Residue replacements in a nanobody directed at a peptidylprolyl isomerase

Target, a peptidylprolyl isomerase from Opisthokonta (possibly a single domain of it): MKLTYILLICAFVAASAASDPKVKIGIKKRVENCTRKAKGGDLVHVHYRGALQDGTEFDSSYSRGTPFSFTLGARQVIKGWDQGILGMCEGEQRKLTIPPELGYGASGAGGGKIPPNAVLVFDTELVKIEPRSGSEEL

Starting binder, a nanobody (VHH) of 118 residues: QVQLQESGGGLVQPGGSLRLSCAASGSDFRGKYLGWYRQVPGKERELVATILTNGDTIFADSARGRFTISRGNAKNTVYLQMNNLKPEDTAVYYCWSEIPLMSSDETWGQGTQVTVSS

Predicted structure:
Amino acid sequence: MKLTYILLICAFVAASAASDPKVKIGIKKRVENCTRKAKGGDLVHVHYRGALQDGTEFDSSYSRGTPFSFTLGARQVIKGWDQGILGMCEGEQRKLTIPPELGYGASGAGGGKIPPNAVLVFDTELVKIEPRSGSEEL
Amino acid sequence: QVQLQESGGGLVQPGGSLRLSCAASGSDFRGKYLGWYRQVPGKERELVATILTNGDTIFADSARGRFTISRGNAKNTVYLQMNNLKPEDTAVYYCWSEIPLMSSDETWGQGTQVTVSS
């Protein structure tokens, strides 16, 4: 009785400490002589492949042959991308595992392709950074 | 700015066919999910069909087996072929596009009326 109660309390504490939703970032290819890291306000050009957690692809820039462009940190893309692309060097490749709170949430997307509460997996390659007007990076 | 223009709507008898077309200006369809929604006045828009960037398609149950969707990417056009039309298919049909990554980049056409009546 008392031992079982103690185990339940420990389990509650462990569970309570376990999860704030965050993008999981894996570095696939590093860049040694990084002259500029992507930062808020930059126009970035990214190649990507997006899949559900089971590996089902829902989108790819590689099939189009052109990178996808957006202003970083401007809420133009899902939250997980604004967080996961930040700090990338030109030529860097990352794997982003994005929980639904930082993706499409309970609503899903894509005319039914992306179900509610989907975890998203992206392979990303930062092709080019166009810095903010009037900003310089040394 | 992407602009979408539908055409091909009209009046048709039950059992007839229509082909809806949607043309884009100012944008390349090659990076986008494309589709058709429809709306009966006083109701929410409902999905009819989606065609994905890889060519895979999604259909609402009401459309499956009767409708087909296709891309004309070289012409920046998407088509909805509607066969065996029924009175319950009467609605305004909207062309729709979305970049899957972008949280607010849905684009809608003006709509085209389809009326199925004898």

Residues are numbered sequentially along each chain, with no antibody scheme applied. The site on the target comprises Tyr48, Phe58, Asp59, Ser60, Phe68 and Phe122 in strands, and Ser63, Arg64 and Trp81 in helices. Loops supply Glu57, Arg75 to Ile78, Tyr104 and the glycine-rich stretch from Ala109 to Lys113.

All structures and binding effects described here are computed, and none has been measured. Each design is made from the best one so far, called the parent, and compared with it. The first parent is the starting nanobody, which cannot be placed on the target with confidence.

Design 1. The L101S variant is predicted to lose affinity for the target. The replacement exchanges a branched hydrophobic side chain in CDR3 for a small polar one. Neither form has a reliable position on the target, so no particular contact can be blamed. Leu101 stays.

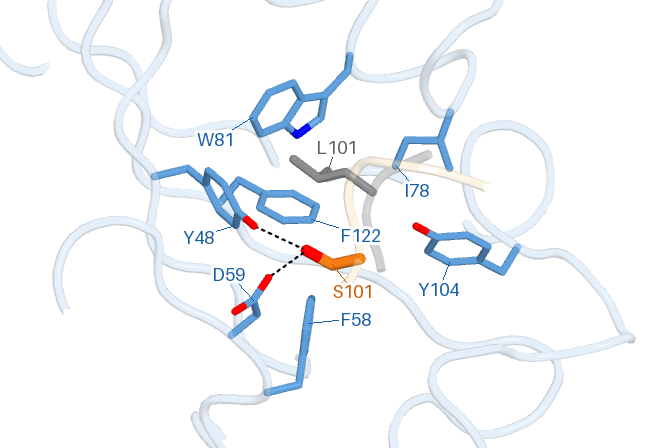
Close-up of L101S with target Tyr48, Trp81 and Phe122, showing the old side chain in gray, the new one in orange and target residues in blue. The close-ups each come from a single predicted structure, whose polar contacts are dashed; the text follows the consensus of the predictions, so the two can differ.

Design 2. For E98P, the model expects binding to fall. Proline removes a negative charge from CDR3, takes away a backbone NH and restricts the shapes the loop can adopt. The complex remains too uncertain to show which of these matters, and the replacement is dropped.

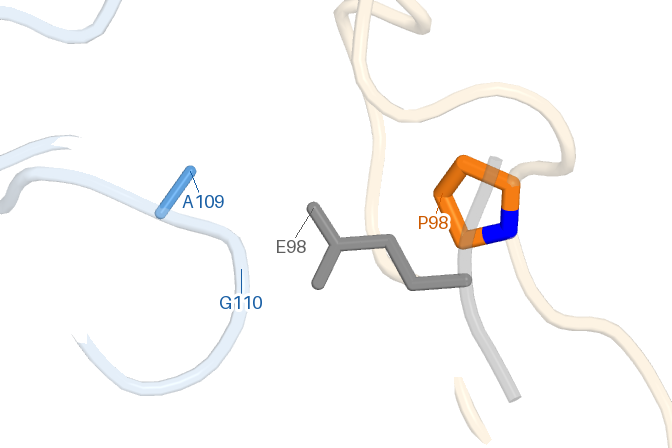
Close-up of E98P with target Ala109 and Gly110.

Design 3. The net result for L101M is poorer predicted binding. Methionine is hydrophobic and close to leucine in size, but unbranched and more flexible. There are still no dependable contacts to compare, although the result suggests that hydrophobicity alone is not enough at this CDR3 position. The parent is unchanged.

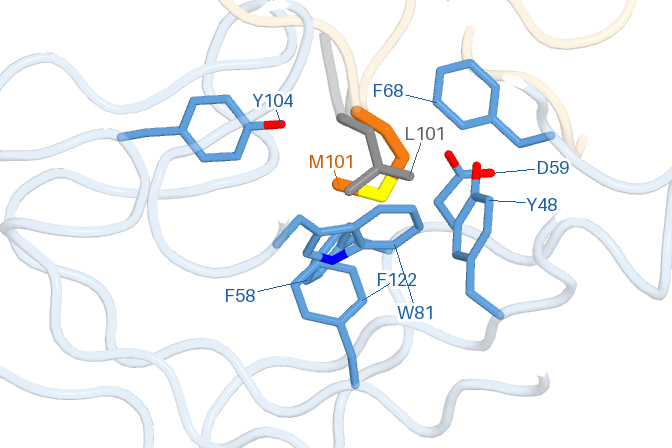
Close-up of L101M with target Tyr48, Phe68, Trp81 and Phe122.

Design 4. According to the structural model, L101F decreases binding to the target. The binder again has no settled position. Smaller, more flexible and now bulkier side chains all fare worse than Leu101, which points to a preference for leucine's own size and shape. Leucine is kept.

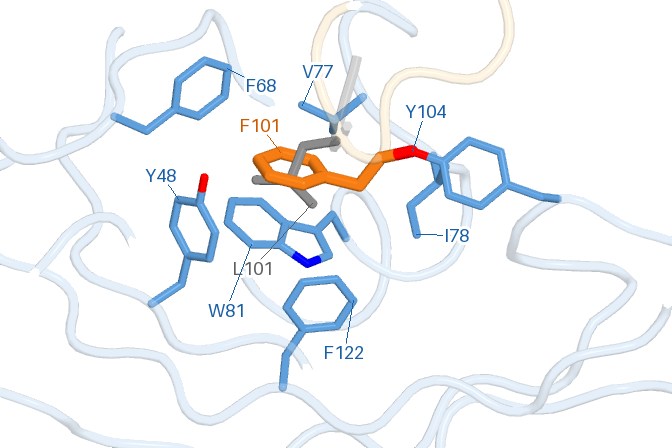
Close-up of L101F with target Tyr48, Phe68, Trp81 and Phe122.

Design 5. The model estimates that I99H boosts binding. Where the Ile99 parent cannot be placed, this design forms a defined complex, with His99 of CDR3 resting against target Phe68. Histidine's flat ring plausibly suits that aromatic surface better than a branched aliphatic chain does. In this complex, binder Leu101 sits among target Tyr48, Phe68, Trp81 and Phe122, an aromatic pocket that could explain its intolerance of change. The I99H design becomes the parent.

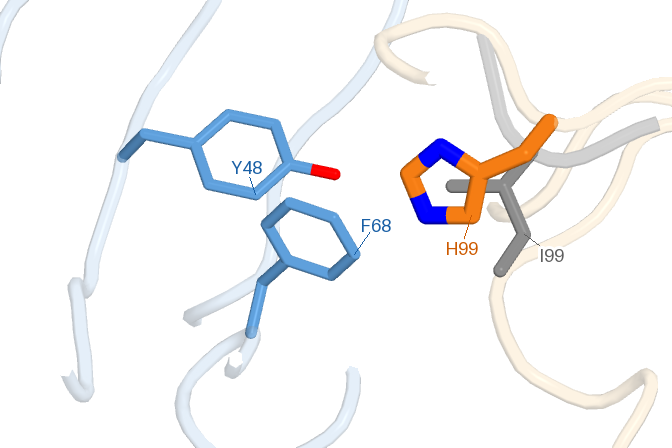
Close-up of I99H with target Tyr48 and Phe68.

Design 6. The predicted change in binding for I58L is essentially nil. In CDR2, Ile58 lies against target Lys113, whereas Leu58 lies against the adjacent Gly112. Binder Trp96 also loses its contact with target Gly111. Either isomer appears able to cover this part of the target loop, and the parent keeps Ile58.

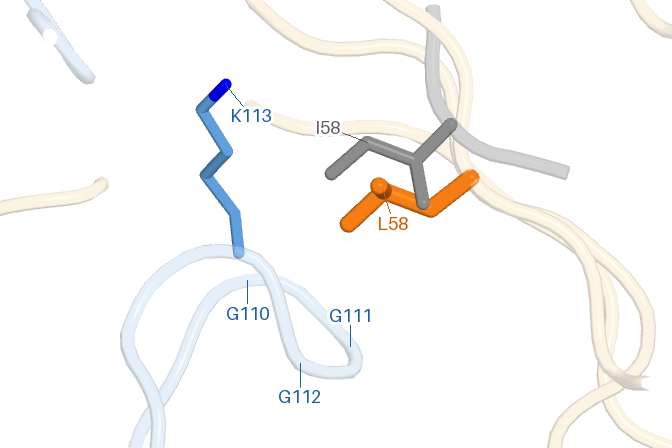
Close-up of I58L with target residues Gly110 to Lys113.

Design 7. The variant combining G31Q, Y33H and S103F is expected to lose affinity. In the parent's CDR1, Gly31 only grazes target Arg64, while Tyr33 hydrogen-bonds to the backbone of target Phe58 and contacts Gly110. Ser103 in CDR3 hydrogen-bonds to the backbone of target Gln76 and Val77. The variant can no longer be placed reliably. Shortening Tyr33 or crowding position 103 could be responsible, but the effects cannot be separated, and all three replacements are dropped.

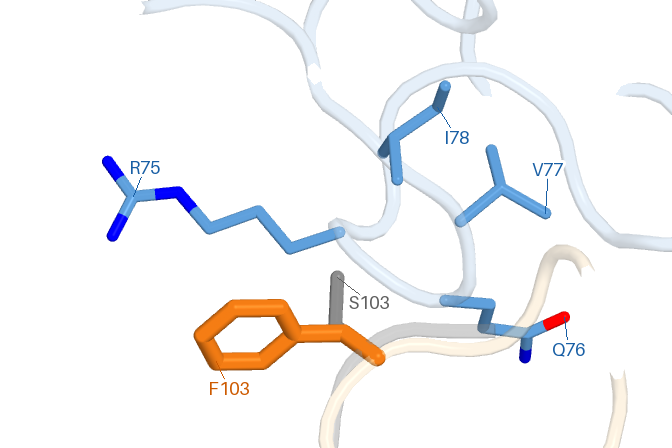
Close-up of S103F with target residues Arg75 to Ile78.

Design 8. For G31R, the model expects binding to hold. Unlike glycine, Arg31 in CDR1 makes substantial contact with target Arg64, and it adds a hydrogen bond to the backbone of target Pro67. It also brings two positive charges close together. Their repulsion may cancel the benefit of the new contacts, and the parent retains Gly31.

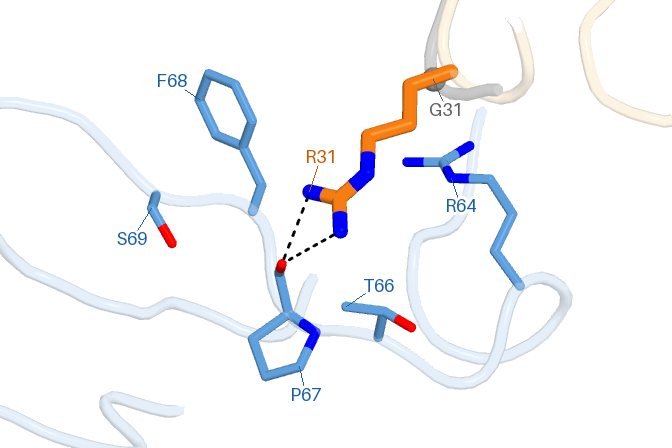
Close-up of G31R with target Arg64, Pro67 and Phe68.

Design 9. The net result for T50N is that predicted binding is about the same. Thr50 in CDR2 hydrogen-bonds to the backbone of target Gly111, whereas Asn50 only brushes Gly110 and Gly111. Binder Trp96 loses its contact with Gly111 too, but binder Glu98 gains a hydrogen bond to the backbone of Gly110. One bond to the glycine-rich loop seems to compensate for another. Thr50 stays.

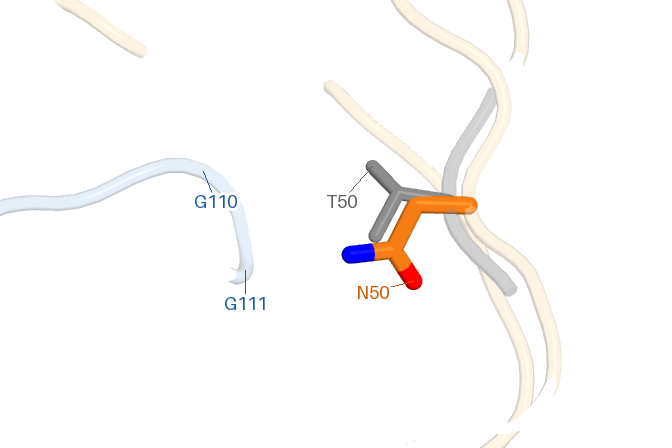
Close-up of T50N with target Gly110 and Gly111.

Design 10. According to the structural model, E98K, L101Y and S103L together sharply decrease binding. All three lie in CDR3. The parent's Glu98 has only marginal contact with target Tyr104, Ala109 and Gly110. Leu101, however, fills the aromatic pocket and hydrogen-bonds through its backbone to target Ile78 and Tyr104, while Ser103 holds the backbone of target Gln76 and Val77. The variant has no dependable placement. Tyrosine may fit the pocket poorly, in line with L101F, but the charge reversal and the larger residue at 103 may also contribute. None is carried forward.

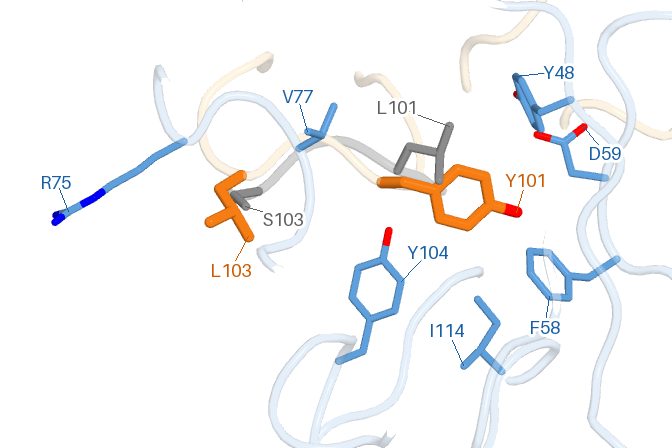
Close-up of L101Y and S103L with target Tyr48, Arg75, Val77 and Tyr104.

Design 11. The model estimates that E98W greatly boosts binding. Trp98 in CDR3 settles against target Tyr104, Ala109 and Gly110, which Glu98 hardly reaches. A broad indole ring probably covers this uncharged patch far better than a carboxylate, which is costly to remove from water. Binder Tyr33 also gains contact with target Lys113. The backbone hydrogen bond from binder Leu101 to target Tyr104 is lost, an apparently affordable cost. This design becomes the parent.

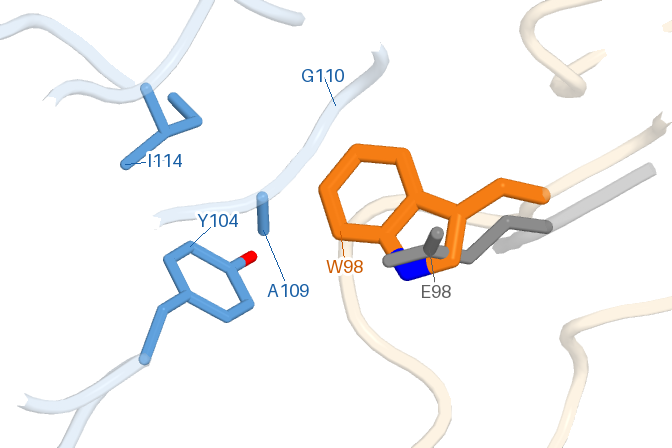
Close-up of E98W with target Tyr104, Ala109, Gly110 and Ile114.

Design 12. The predicted change in binding for P100S is a large decrease. Like Pro100, Ser100 in CDR3 contacts target Phe58 and Asp59 and hydrogen-bonds through its backbone to Tyr104. It even adds a hydrogen bond to Asp59, and binder Trp98 gains contact with target Ile114. However, binder Leu47 and Thr50 both lose hold of target Gly111, including the Thr50 hydrogen bond. The local contacts do not explain the result. Proline may fix CDR3 in a shape on which the wider interface depends, and it is kept.

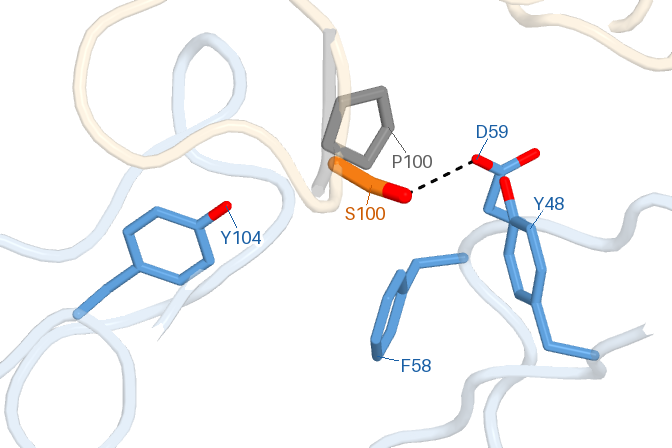
Close-up of P100S with target Phe58, Asp59 and Tyr104.

Design 13. The variant carrying R30K, Y33Q and I58P is predicted to lose much of its affinity. In the parent's CDR1, Arg30 lightly touches target Arg64, and Tyr33 links the backbone of target Phe58 with Gly110 and Lys113. Ile58 in CDR2 covers target Gly112 and Lys113. No reliable complex remains after the replacements. R30K is chemically mild, so loss of the tyrosine ring or backbone strain from proline seems the likelier cause, though neither is isolated. The parent stands.

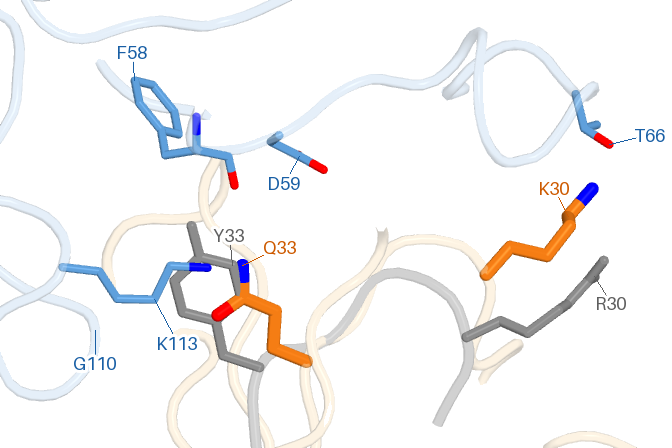
Close-up of Y33Q and R30K with target Phe58, Asp59, Gly110 and Lys113.

Design 14. For W96S, the model expects binding to fall steeply. Trp96 in CDR3 lies against target Gly110 and Gly111, and with Ser96 the binder's position becomes uncertain. Glycines leave their backbone exposed, offering a surface that a large flat ring can cover and serine cannot. The tryptophan may also support the binder's own loop. It is retained.

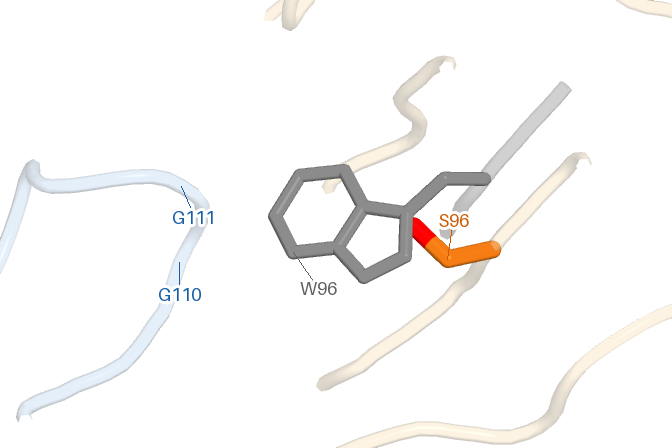
Close-up of W96S with target Gly110 and Gly111.

Design 15. The net result for W96H, W98A and L101V together is much poorer predicted binding. Each replacement shrinks a CDR3 side chain at the interface. In the parent, the two tryptophans cover target Tyr104 and Ala109 to Gly111, while Leu101 occupies the aromatic pocket. The variant cannot be positioned with confidence, probably because too much nonpolar contact is removed. The share of each replacement is unknown, and none is kept.

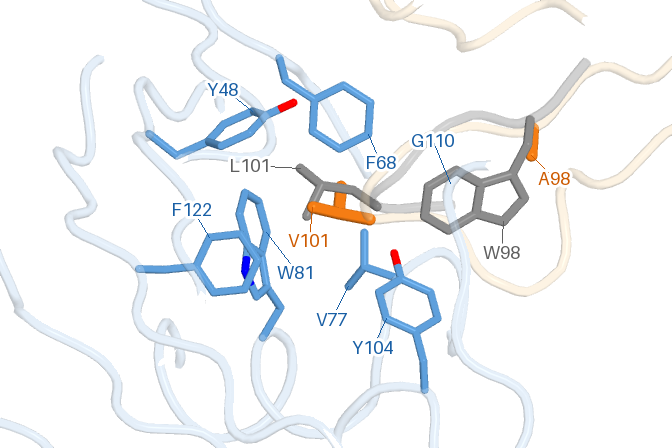
Close-up of L101V and W98A with target Tyr48, Phe68, Trp81, Tyr104 and Gly110.

Design 16. According to the structural model, G31E increases binding to the target. Glu31 in CDR1 lies against target Arg64, turning glycine's slight touch into a full contact. Arginine at this position also reaches Arg64 but brings no predicted gain, so the opposite charge is the likely advantage, although no salt bridge is evident. This design becomes the parent.

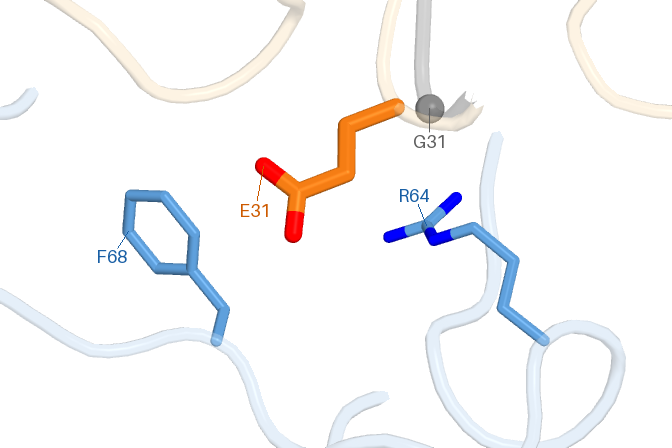
Close-up of G31E with target Arg64 and Phe68.

Design 17. The model estimates that S103V leaves binding about the same. In this parent, Ser103 of CDR3 hydrogen-bonds to the backbone of target Arg75, forms a backbone-to-backbone bond with Gln76 and contacts Val77. Val103 gives up the Arg75 bond, keeps the other two interactions and adds close contact with Gln76. The nonpolar contact appears to offset the lost polar one. The parent keeps Ser103.

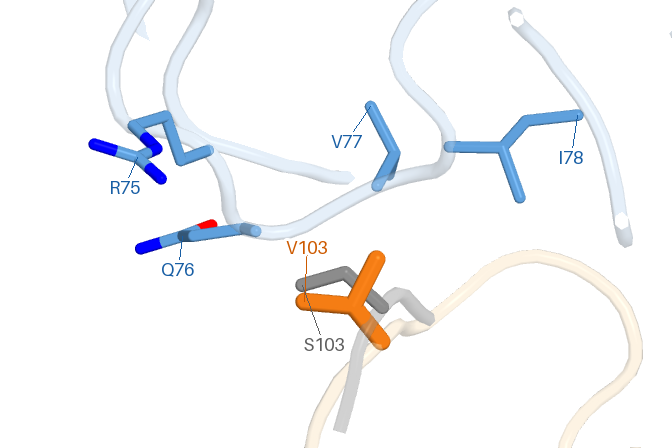
Close-up of S103V with target residues Arg75 to Ile78.

Design 18. The predicted change in binding for L52T, N54L and S103V together is an increase. In CDR2, Thr52 maintains the contact that Leu52 makes with target Lys113. Asn54 has no consistent partner, whereas Leu54 lies along target Glu57, Phe58 and Asp59. Binder Asp56 also gains a salt bridge to target Lys113, and Val103 behaves as in design 17. Since S103V alone is neutral, the gain probably comes from CDR2. Leu54 may add nonpolar contact and the smaller Thr52 may make room for the salt bridge, but neither is tested alone. All three are carried forward.

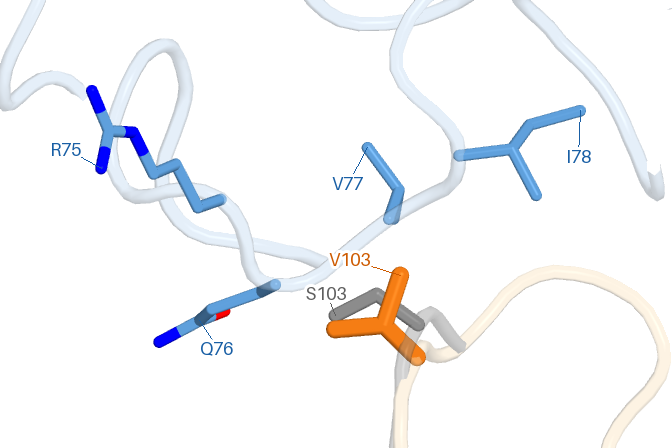
Close-up of S103V with target residues Arg75 to Ile78.

Design 18 is the best overall, combining G31E, L52T, N54L, E98W, I99H and S103V. It is predicted to bind far better than the starting nanobody, through a confidently modelled interface.

Final sequence: QVQLQESGGGLVQPGGSLRLSCAASGSDFREKYLGWYRQVPGKERELVATITTLGDTIFADSARGRFTISRGNAKNTVYLQMNNLKPEDTAVYYCWSWHPLMVSDETWGQGTQVTVSS

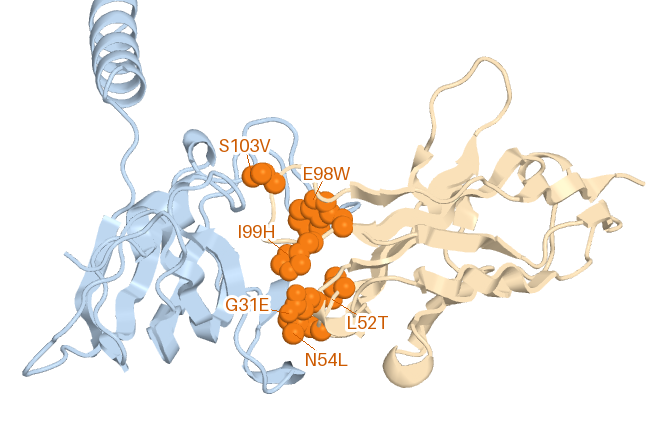
The whole final complex, with the target in pale blue, the binder in pale orange and side chains that differ from the start as orange spheres.

For this target, the predictions favor a largely nonpolar CDR3 anchored by Leu101 in the pocket formed by target Tyr48, Phe68, Trp81 and Phe122. Beside it, they favor a histidine ring at 99, which joins Met102 against target Phe68, and a rigid proline at 100. Tryptophans at 96 and 98 suit the target's glycine-rich loop and Tyr104. Backbone hydrogen bonds from binder positions 100, 101 and 103 to target Tyr104, Ile78 and Gln76 secure the loop, with either serine or valine acceptable at 103.

Around this core, the predictions favor an acidic residue at binder position 31 facing target Arg64. The best design also has Tyr33 and Thr50 hydrogen-bonded to the backbone of target Phe58 and Gly111, respectively. Its CDR2 places Thr53 and Leu54 along the target's Glu57 to Asp59 segment, and Thr52, Asp56 and Ile58 around target Lys113.

The changes to avoid, by these predictions, are replacing Leu101, shrinking the tryptophans and exchanging Pro100 for a flexible residue. Losing Tyr33 or adding bulk at 103 also calls for caution, though the evidence there comes only from combined replacements. An extra hydrogen bond is not enough to raise predicted affinity when it comes with a like charge or with lost contacts elsewhere.